The target is an acyl-CoA synthetase from Actinomycetes, or possibly one domain of it. Its site combines a helix, a largely nonpolar stretch of β-sheet and the adjoining loops.

Target sequence: MADPTASTPSPAPTATARPVKTPDDSRVVLAHIMSEHDTNLYGTIHGGVMMKLIDDAAAAAAGRHADGPAVTVAVDRMSFLAPVRAGDLLSVEAALERAGRTSMTVGVRVTAERWNSAGPTTEVATAFLTFVAIDADGTPREVPALEVSLPGLS

The starting design is a 90-residue minibinder: GYFDFSFDIEFPPGFLIESEADFKAFVKKGRKAAKKMGFDVTEEEMKEARKKTLDIIKKSDVDISDDEEQLKSYAYGILFQAASLAARYQ

The two are predicted to dock like this:
């Protein structure tokens, strides 16, 4: 007497099919050429412009991971390492560092190089931001798990 | 290393402890900091950003610490949300 009615996933236990993503699935790189409109009287970039670029890149990465909107709830660390000037090409790279149930920590690295010339790439800022994914009502919702590579193959 | 004059933005401390006095100080300092960042943030936008952020945190798995550095991290988060609201009109 077989019971084939168990084709329904009756043991929908805690091990349901929670989606899993890697940092590369959501990685964002924004490129921005700094103009005279972005600088102060000393020819260096205005701090607010940098902070907005960082938040935009991080929000994009968080949104890709969460498959939906996410909001910034904390800026855990932010370091400004070198000056940025008009004519610099910025690369703002954001990648997930950690995902909780509804929360995500995104790391951001900003590098600069001269526009249209051979020259060094300089790290100019780093930041870590915490996001929470939300649904259409603004209520926190669950995000995919984050699978990060563990040391072991190399 | 850090950026000098243009990046020496002092973020306001001490607002997540639910004190109204601390929140009023945060609004005043936060609007000043946002203006230095190029955003003209209203008091109502600061209030809305704080309310939304605290509500989201309470319903999330984000742990709230009474450590002063962590509280400062949340102050920056609220400031970023207020600036995002203001950017709709810039």
């Amino acid at each position: 007497m077989a019971d084939p009615t168990a084709s329904t996933p009756s043991p929908a236990p805690t091990a349901t099919a929670r989606p899993v993503k890697t940092p590369d699935d959501s990685r964002v790189v924004l490129a921005h050429i700094m103009s005279e409109h972005d600088t102060n009287l000393y020819g260096t970039i205005h701090g607010g412009v940098m902070m907005k670029l960082i938040d935009d890149a991080a929000a994009a990465a968080a949104g890709r991971h969460a498959d939906g909107p996410a909001v910034t709830v904390a800026v855990d660390r932010m370091s400004f390492l070198a000056p940025v000037r008009a004519g610099d090409l910025l690369s703002v790279e954001a990648a997930l560092e950690r995902a909780g149930r509804t929360s995500m920590t995104v790391g951001v690295r900003v590098t600069a190089e001269r526009w249209n010339s051979a020259g060094p790439t300089t790290e100019v800022a780093t930041a870590f931001l915490t996001f929470v994914a939300i649904d259409a009502d603004g209520t926190p919702r669950e995000v995919p798990a984050l699978e990060v590579s563990l040391p072991g193959l190399s | 290393g850090y950026f000098d004059f243009s990046f020496d933005i002092e973020f306001p401390p001490g607002f997540l402890i639910e004190s109204e006095a601390d929140f009023k100080a945060f609004v005043k300092k936060g609007r000043k900091a946002a203006k230095k960042m190029g955003f003209d943030v209203t008091e109502e936008e600061m209030k809305e950003a704080r309310k939304k952020t605290l509500d989201i945190i309470k319903k999330s798995d984000v742990d709230i610490s009474d450590d002063e550095e962590q509280l400062k991290s949340y102050a920056y988060g609220i400031l970023f949300q207020a600036a995002s609201l203001a950017a709709r009109y810039q």

Every structure and binding outcome here is computed, and none is measured. Each variant edits the binder and is compared with the baseline, the best design up to that point.

### Variant 1

Q: Binder Asp61 hydrogen-bonds to target Arg101, Thr102 and Ser103, while binder Ser73 pairs backbones with target Val75. How would you classify the effect of Asp61→Tyr + Ser73→Tyr on binding: increased, decreased or unchanged?

A: Greatly decreased, by prediction. The binder finds no reliable placement. Bulky rings may not fit where the chains approach so closely, though either edit could be responsible.

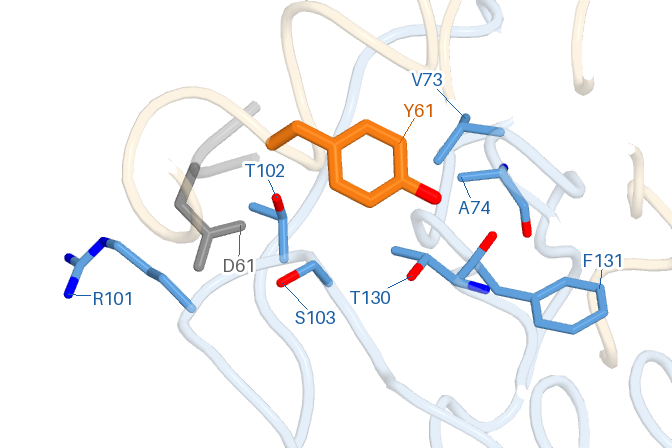
Asp61→Tyr, overlaid on the earlier pose near target Arg101, Thr102 and Ser103, with the old side chain gray, the new one orange and target residues blue. Throughout, dashed lines are the polar contacts of just the one model drawn; only those that persist from model to model count as bonds in the text.

### Variant 2

Q: In the binder's third helix, Tyr74 rests on target Ala74, and Phe80 on target Met51, Asp55, Val75 and Leu129. Does Tyr74→Ile + Phe80→Leu help or hurt?

A: It helps predicted binding, and both edits enter the baseline. Ile74 only grazes target Val73 and Ala74, while Leu80 keeps the old partners except Leu129. Smaller aliphatic side chains may let the helix seat more comfortably, but we cannot divide the credit.

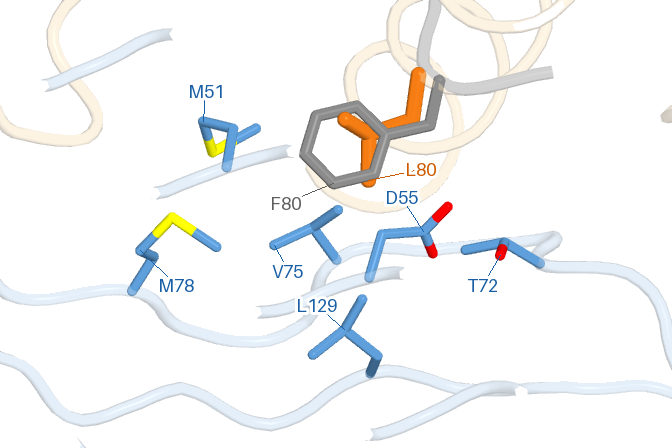
Phe80→Leu among target Met51, Asp55, Val75 and Leu129.

### Variant 3

Q: Binder Asp61 holds target Arg101 through Ser103, and binder Ser73 now bonds to target Val75 through both backbone and side chain. Is binding diminished in the Asp61→Ser + Ser73→Asp variant?

A: Yes, sharply diminished in the model, with no trustworthy bound arrangement. Serine lacks aspartate's charge and reach, and a carboxylate at binder position 73 could be repelled by target Asp76. Both explanations are plausible.

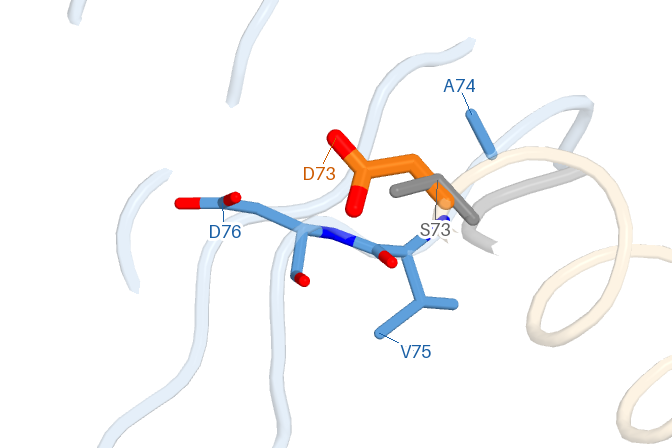
Ser73→Asp beside target Ala74, Val75 and Asp76.

### Variant 4

Q: Binder loop residue Val62 skims target Val73, Ser103, Thr130 and Val132, and binder Ser73 bonds to target Val75. Might the Val62→Thr + Ser73→Ile variant be expected to bind more poorly?

A: Yes, much poorer binding is expected. Thr62 skims the same residues. Ile73 keeps the backbone bond and presses against target Ala74, Val75 and Asp76, but loses the side-chain bond. Its branching may crowd the strand, or threonine may be too polar for its surroundings.

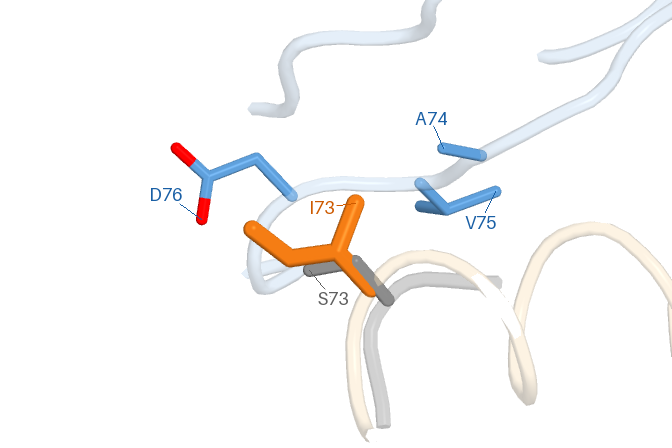
Ser73→Ile alongside target Ala74, Val75 and Asp76.

### Variant 5

Q: Met37, in the binder's first helix, lies against target Gly48 and Met51, while binder Gly38 has no lasting target contact. Is binding increased, decreased or unchanged by Met37→Tyr + Gly38→Val?

A: Predicted binding is decreased. Tyr37 meets target Gly47 in place of methionine's partners, and Val38 reaches target His46. The cost may come from leaving Met51, or from replacing a flexible glycine where the helix gives way to a loop.

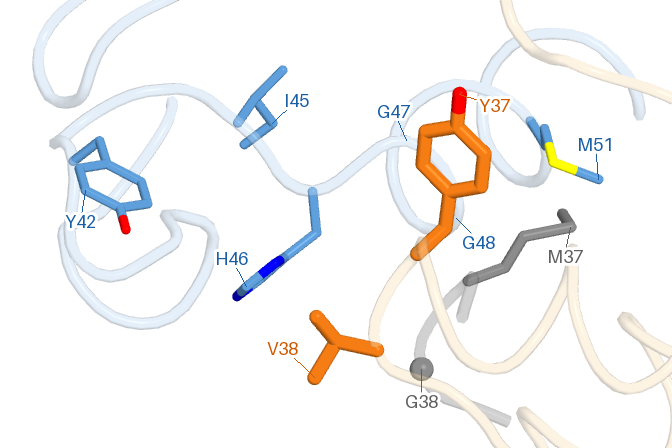
Met37→Tyr + Gly38→Val near target His46, Gly47, Gly48 and Met51.

### Variant 6

Q: Ile56, in the binder's second helix, touches target Val71 and Val132, and binder Asp61 bonds to target Arg101 through Ser103. Does Ile56→Val + Asp61→Thr help or hurt?

A: It hurts predicted binding badly, leaving no dependable complex. Valine is only one carbon smaller, so suspicion falls mainly on losing the carboxylate, although the edits are not tested apart.

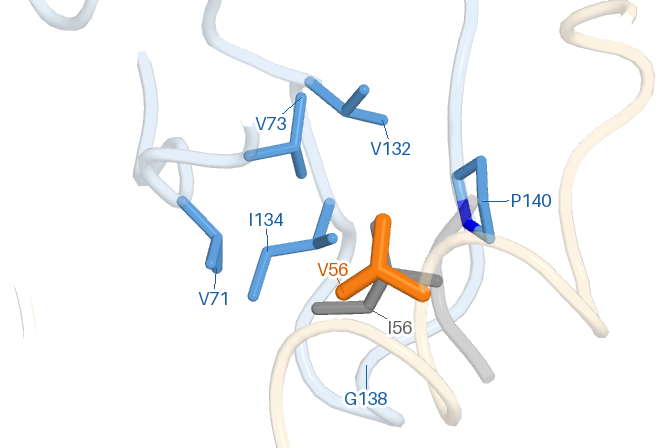
Ile56→Val facing target Val71, Val73 and Val132.

### Variant 7

Q: Binder Asp61 has those same hydrogen bonds, and binder Ile74 brushes target Val73 and Ala74. Is binding diminished in the Asp61→Gln + Ile74→Glu variant?

A: Yes, the computed loss is large, and the binder's position becomes uncertain. Glutamine can hydrogen-bond, but it is longer than aspartate and neutral, so it may fit the target loop poorly. Glutamate may add a penalty by bringing charge to a nonpolar patch.

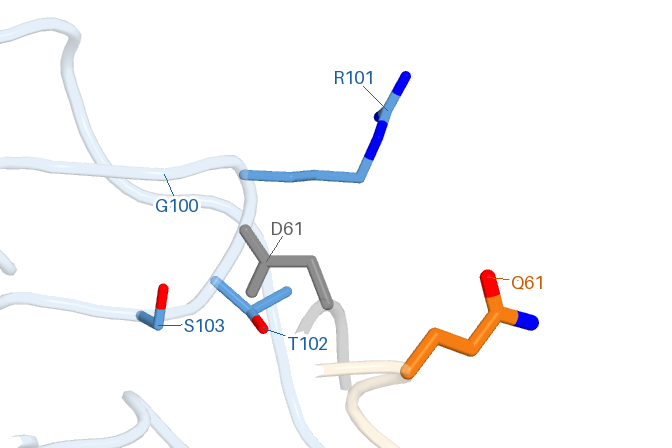
Asp61→Gln beside target Gly100, Arg101, Thr102 and Ser103.

### Variant 8

Q: Asp22, in the binder's first helix, has no regular target partner, while Ile57, in its second, leans on target Val73. Might Asp22→Asn + Ile57→Val be expected to weaken binding?

A: No; predicted binding is similar, and the baseline stays. Asn22 remains unengaged, and Val57 still reaches target Val73, which probably suffices. Elsewhere, binder Phe7 replaces Phe5 against target Met51, and binder Ser73 loses its side-chain bond to target Val75.

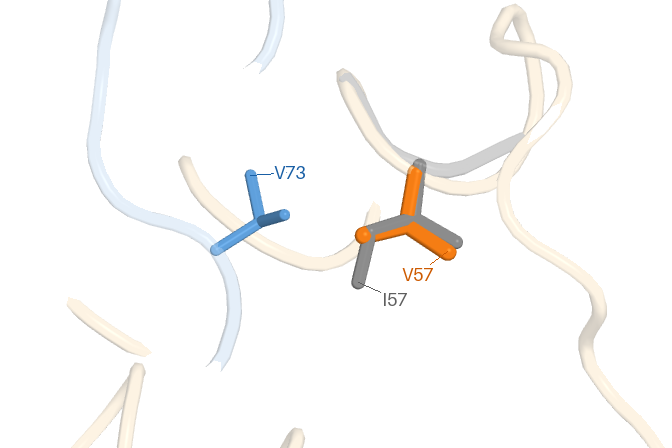
Ile57→Val next to target Val73.

### Variant 9

Q: Neither Leu71 nor Ala83, both in the binder's third helix, consistently touches the target. Would you classify binding after Leu71→Gln + Ala83→Met as increased, decreased or unchanged?

A: Increased, by prediction, and both edits are carried forward. Neither new residue makes a steady target contact, so direct interactions do not explain the gain. A small repositioning may contribute: binder Phe7 gains contact with target Met51, binder Met37 with target Gly47, and binder Ser73 hydrogen-bonds to target Asp76, while binder Leu80 leaves target Val75.

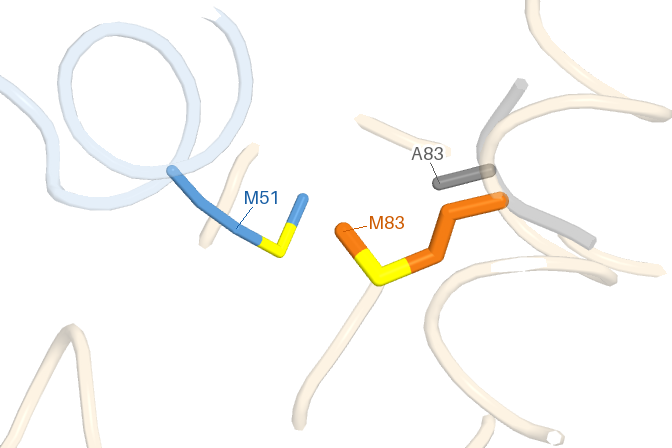
Ala83→Met shown with target Met51.

### Variant 10

Q: Binder Val62 only skims the target sheet around Ser103, and Ser84, in the binder's third helix, has no steady partner. Does Val62→Ile + Ser84→Lys help or hurt?

A: It helps in the model, and this variant becomes the baseline. Ile62 settles against target Ser103 and Lys84 forms a salt bridge with target Asp55, though binder Ser73 loses its bond to target Asp76. Fuller packing and charge pairing could each contribute.

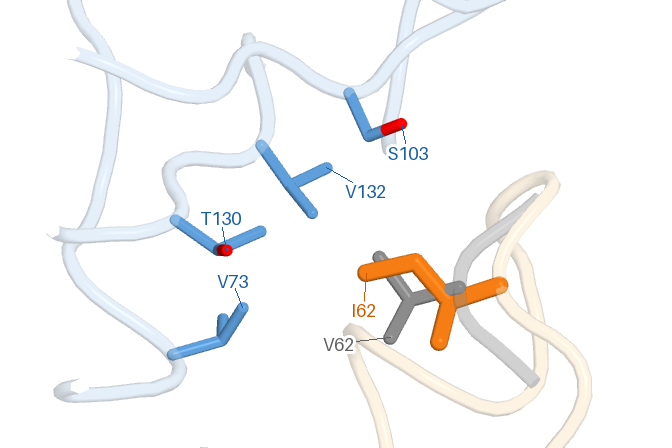
Val62→Ile among target Val73, Ser103, Thr130 and Val132.

### Variant 11

Q: In the binder's N-terminal loop, Tyr2 rests on target Pro83, and Phe5 on target Gly47, Met51, Met78 and Phe80. Is binding diminished in the Tyr2→Gln + Phe5→Tyr variant?

A: No, predicted binding is essentially undiminished, and the baseline stands. Gln2 disengages, and Tyr5 only brushes target Thr44, Ile45, Gly47 and Phe80. Binder Phe3 picks up target Ala82, which may partly compensate.

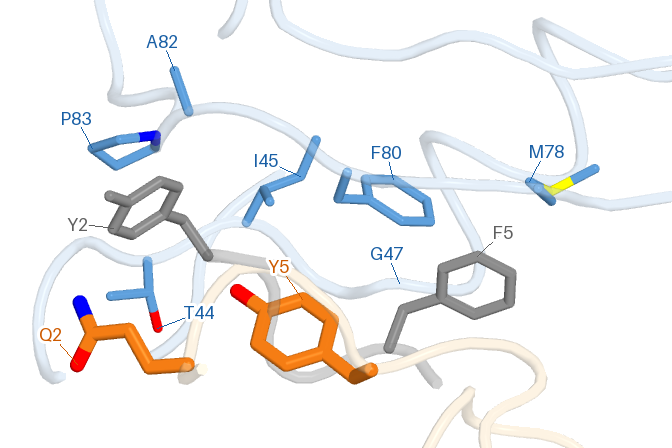
Tyr2→Gln + Phe5→Tyr near target Gly47, Met78, Phe80 and Pro83.

### Variant 12

Q: Binder Ser60 touches target Val132 and Pro140, and binder Leu80 touches target Met51, Asp55 and Thr72. Might the Ser60→Val + Leu80→Trp variant bind more poorly?

A: Yes, far poorer binding is expected. Val60 keeps serine's partners. Trp80 adds target Ile54, Val75, Met78 and Leu129 and hydrogen-bonds to target Asp55, against which binder Lys84 also packs. Yet binder Asp61 loses some of its bonds to target Thr102 and Ser103. The large indole may lever the binder aside, or valine may distort the loop carrying Asp61.

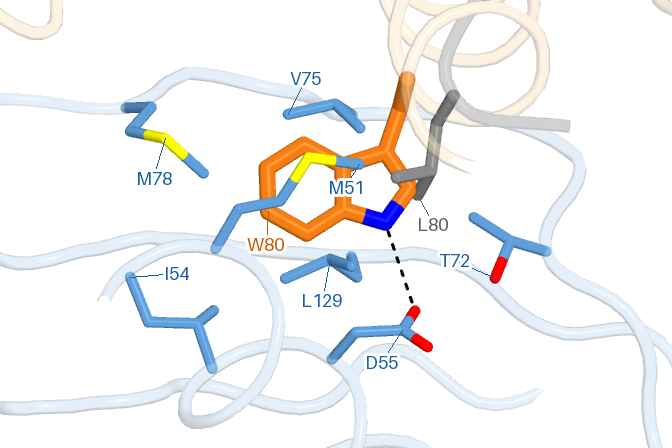
Leu80→Trp among target Met51, Ile54, Asp55, Val75 and Leu129.

### Variant 13

Q: Binder Phe3 nestles against target Met50, Phe80 and Val84, and binder Gln81 hydrogen-bonds to the backbone of target Thr72. Does Phe3→Tyr + Gln81→Met leave binding increased, decreased or unchanged?

A: About unchanged, as computed, and neither edit is kept. Tyr3 merely grazes target Phe80, while Met81 loses the hydrogen bond and lightly touches target Val71 and Thr72. Neither original interaction appears essential.

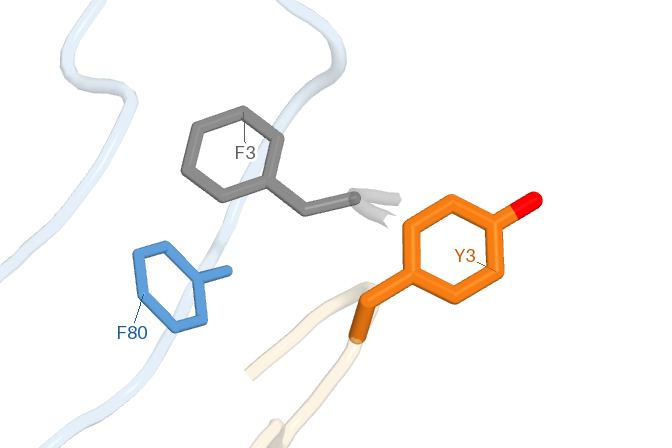
Phe3→Tyr beside target Phe80, with the old binder overlaid on the new pose.

### Variant 14

Q: Binder Phe3 has those same partners, and binder Phe7 lies on target Val75 and Met78. Does Phe3→Tyr + Phe7→Glu help or hurt?

A: Neither, by prediction, so the baseline holds. Tyr3 again grazes target Phe80, Glu7 has no lasting contact, and binder Phe5 leaves target Phe80. This loop probably contributes less than its aromatic contacts suggest.

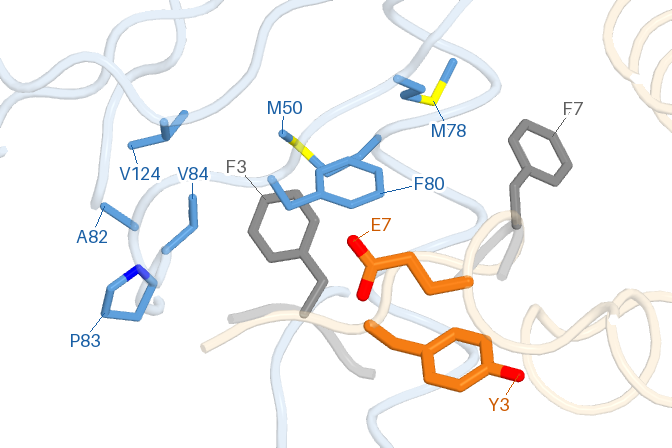
Phe3→Tyr + Phe7→Glu near target Met50, Met78, Phe80 and Val84.

### Variant 15

Q: Binder Met37 covers target Gly47, Gly48 and Met51, pairing backbones with Gly48. Binder Ser73 pairs backbones with target Val75 and touches target Asp76. Is binding diminished in the Met37→Phe + Ser73→Ala variant?

A: No, modelled binding is about the same, and the baseline is retained. All those contacts persist. Phenylalanine seems able to cover the same patch, and alanine's fit suggests that small size matters more than a hydroxyl at binder position 73.

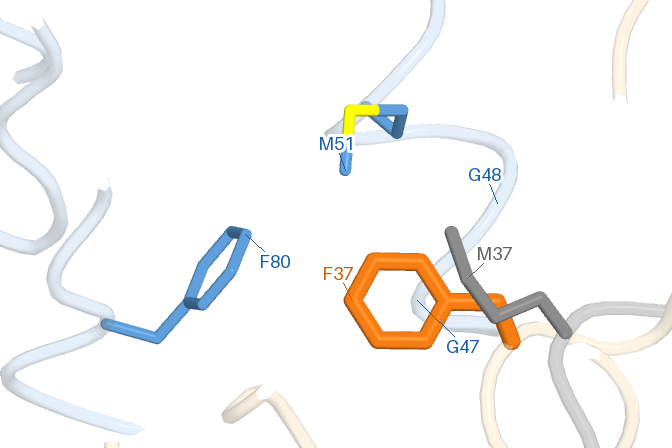
Met37→Phe beside target Gly47, Gly48 and Met51.

### Variant 16

Q: Binder Tyr2 rests on target Pro83, and binder Asp4 just reaches target Thr44. Might the Tyr2→Lys + Asp4→Glu variant be expected to bind more poorly?

A: No; similar binding is expected, and the edits are not kept. Lys2 lies against target Leu81, and Glu4 has no steady partner. The end of the chain is probably flexible enough to accommodate both.

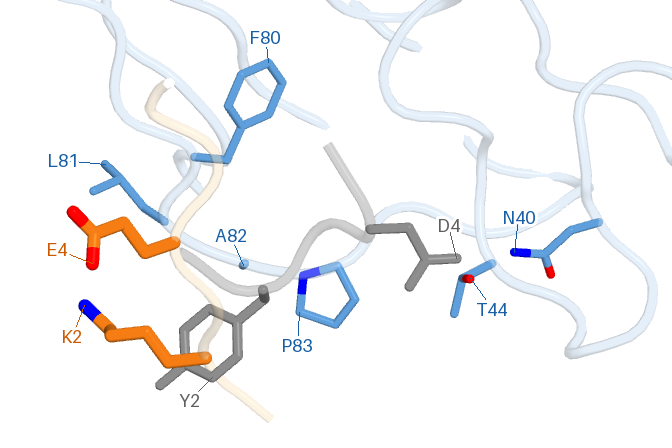
Tyr2→Lys + Asp4→Glu near target Thr44, Leu81 and Pro83.

### What the predictions favor

The best design is variant 10, predicted to bind far better than the start. It carries Val62→Ile + Leu71→Gln + Tyr74→Ile + Phe80→Leu + Ala83→Met + Ser84→Lys. Its interface is modelled confidently, and here binder Met83 does touch target Met51.

Final sequence: GYFDFSFDIEFPPGFLIESEADFKAFVKKGRKAAKKMGFDVTEEEMKEARKKTLDIIKKSDIDISDDEEQQKSIAYGILLQAMKLAARYQ

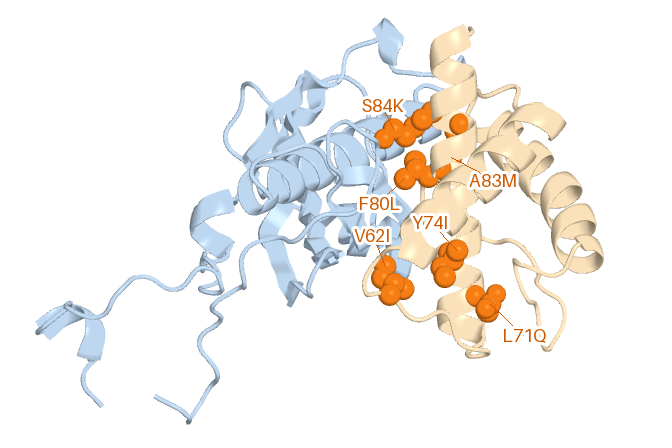
The whole final complex, with the target pale blue, the binder pale orange and side chains that differ from the start as orange spheres.

The predictions favor aspartate at binder position 61, hydrogen-bonded to target Arg101, Thr102 and Ser103. Every variant replacing it fares far worse, although each carries a second edit. They also favor a small residue at binder position 73, serine or alanine, where the backbone pairs with target Val75.

Around these anchors, they favor nonpolar side chains of moderate size: binder Ile56 and isoleucine or valine at 57 against the target's sheet valines, binder Ile62 against target Ser103, and binder Leu80 and methionine or phenylalanine at 37 against target Met51. Binder Lys84 complements the charge of target Asp55. Binder Gln71, Ile74 and Met83 also belong to the favored combination, but every gain comes from paired edits, so individual contributions remain uncertain.

The binder's N-terminal loop and Gln81 tolerate the changes tried. The predictions argue against replacing Asp61, enlarging position 73, or introducing Tyr37 with Val38 or Val60 with Trp80. Extra contact appears to be a poor trade when it comes with disturbed hydrogen bonds at binder Asp61.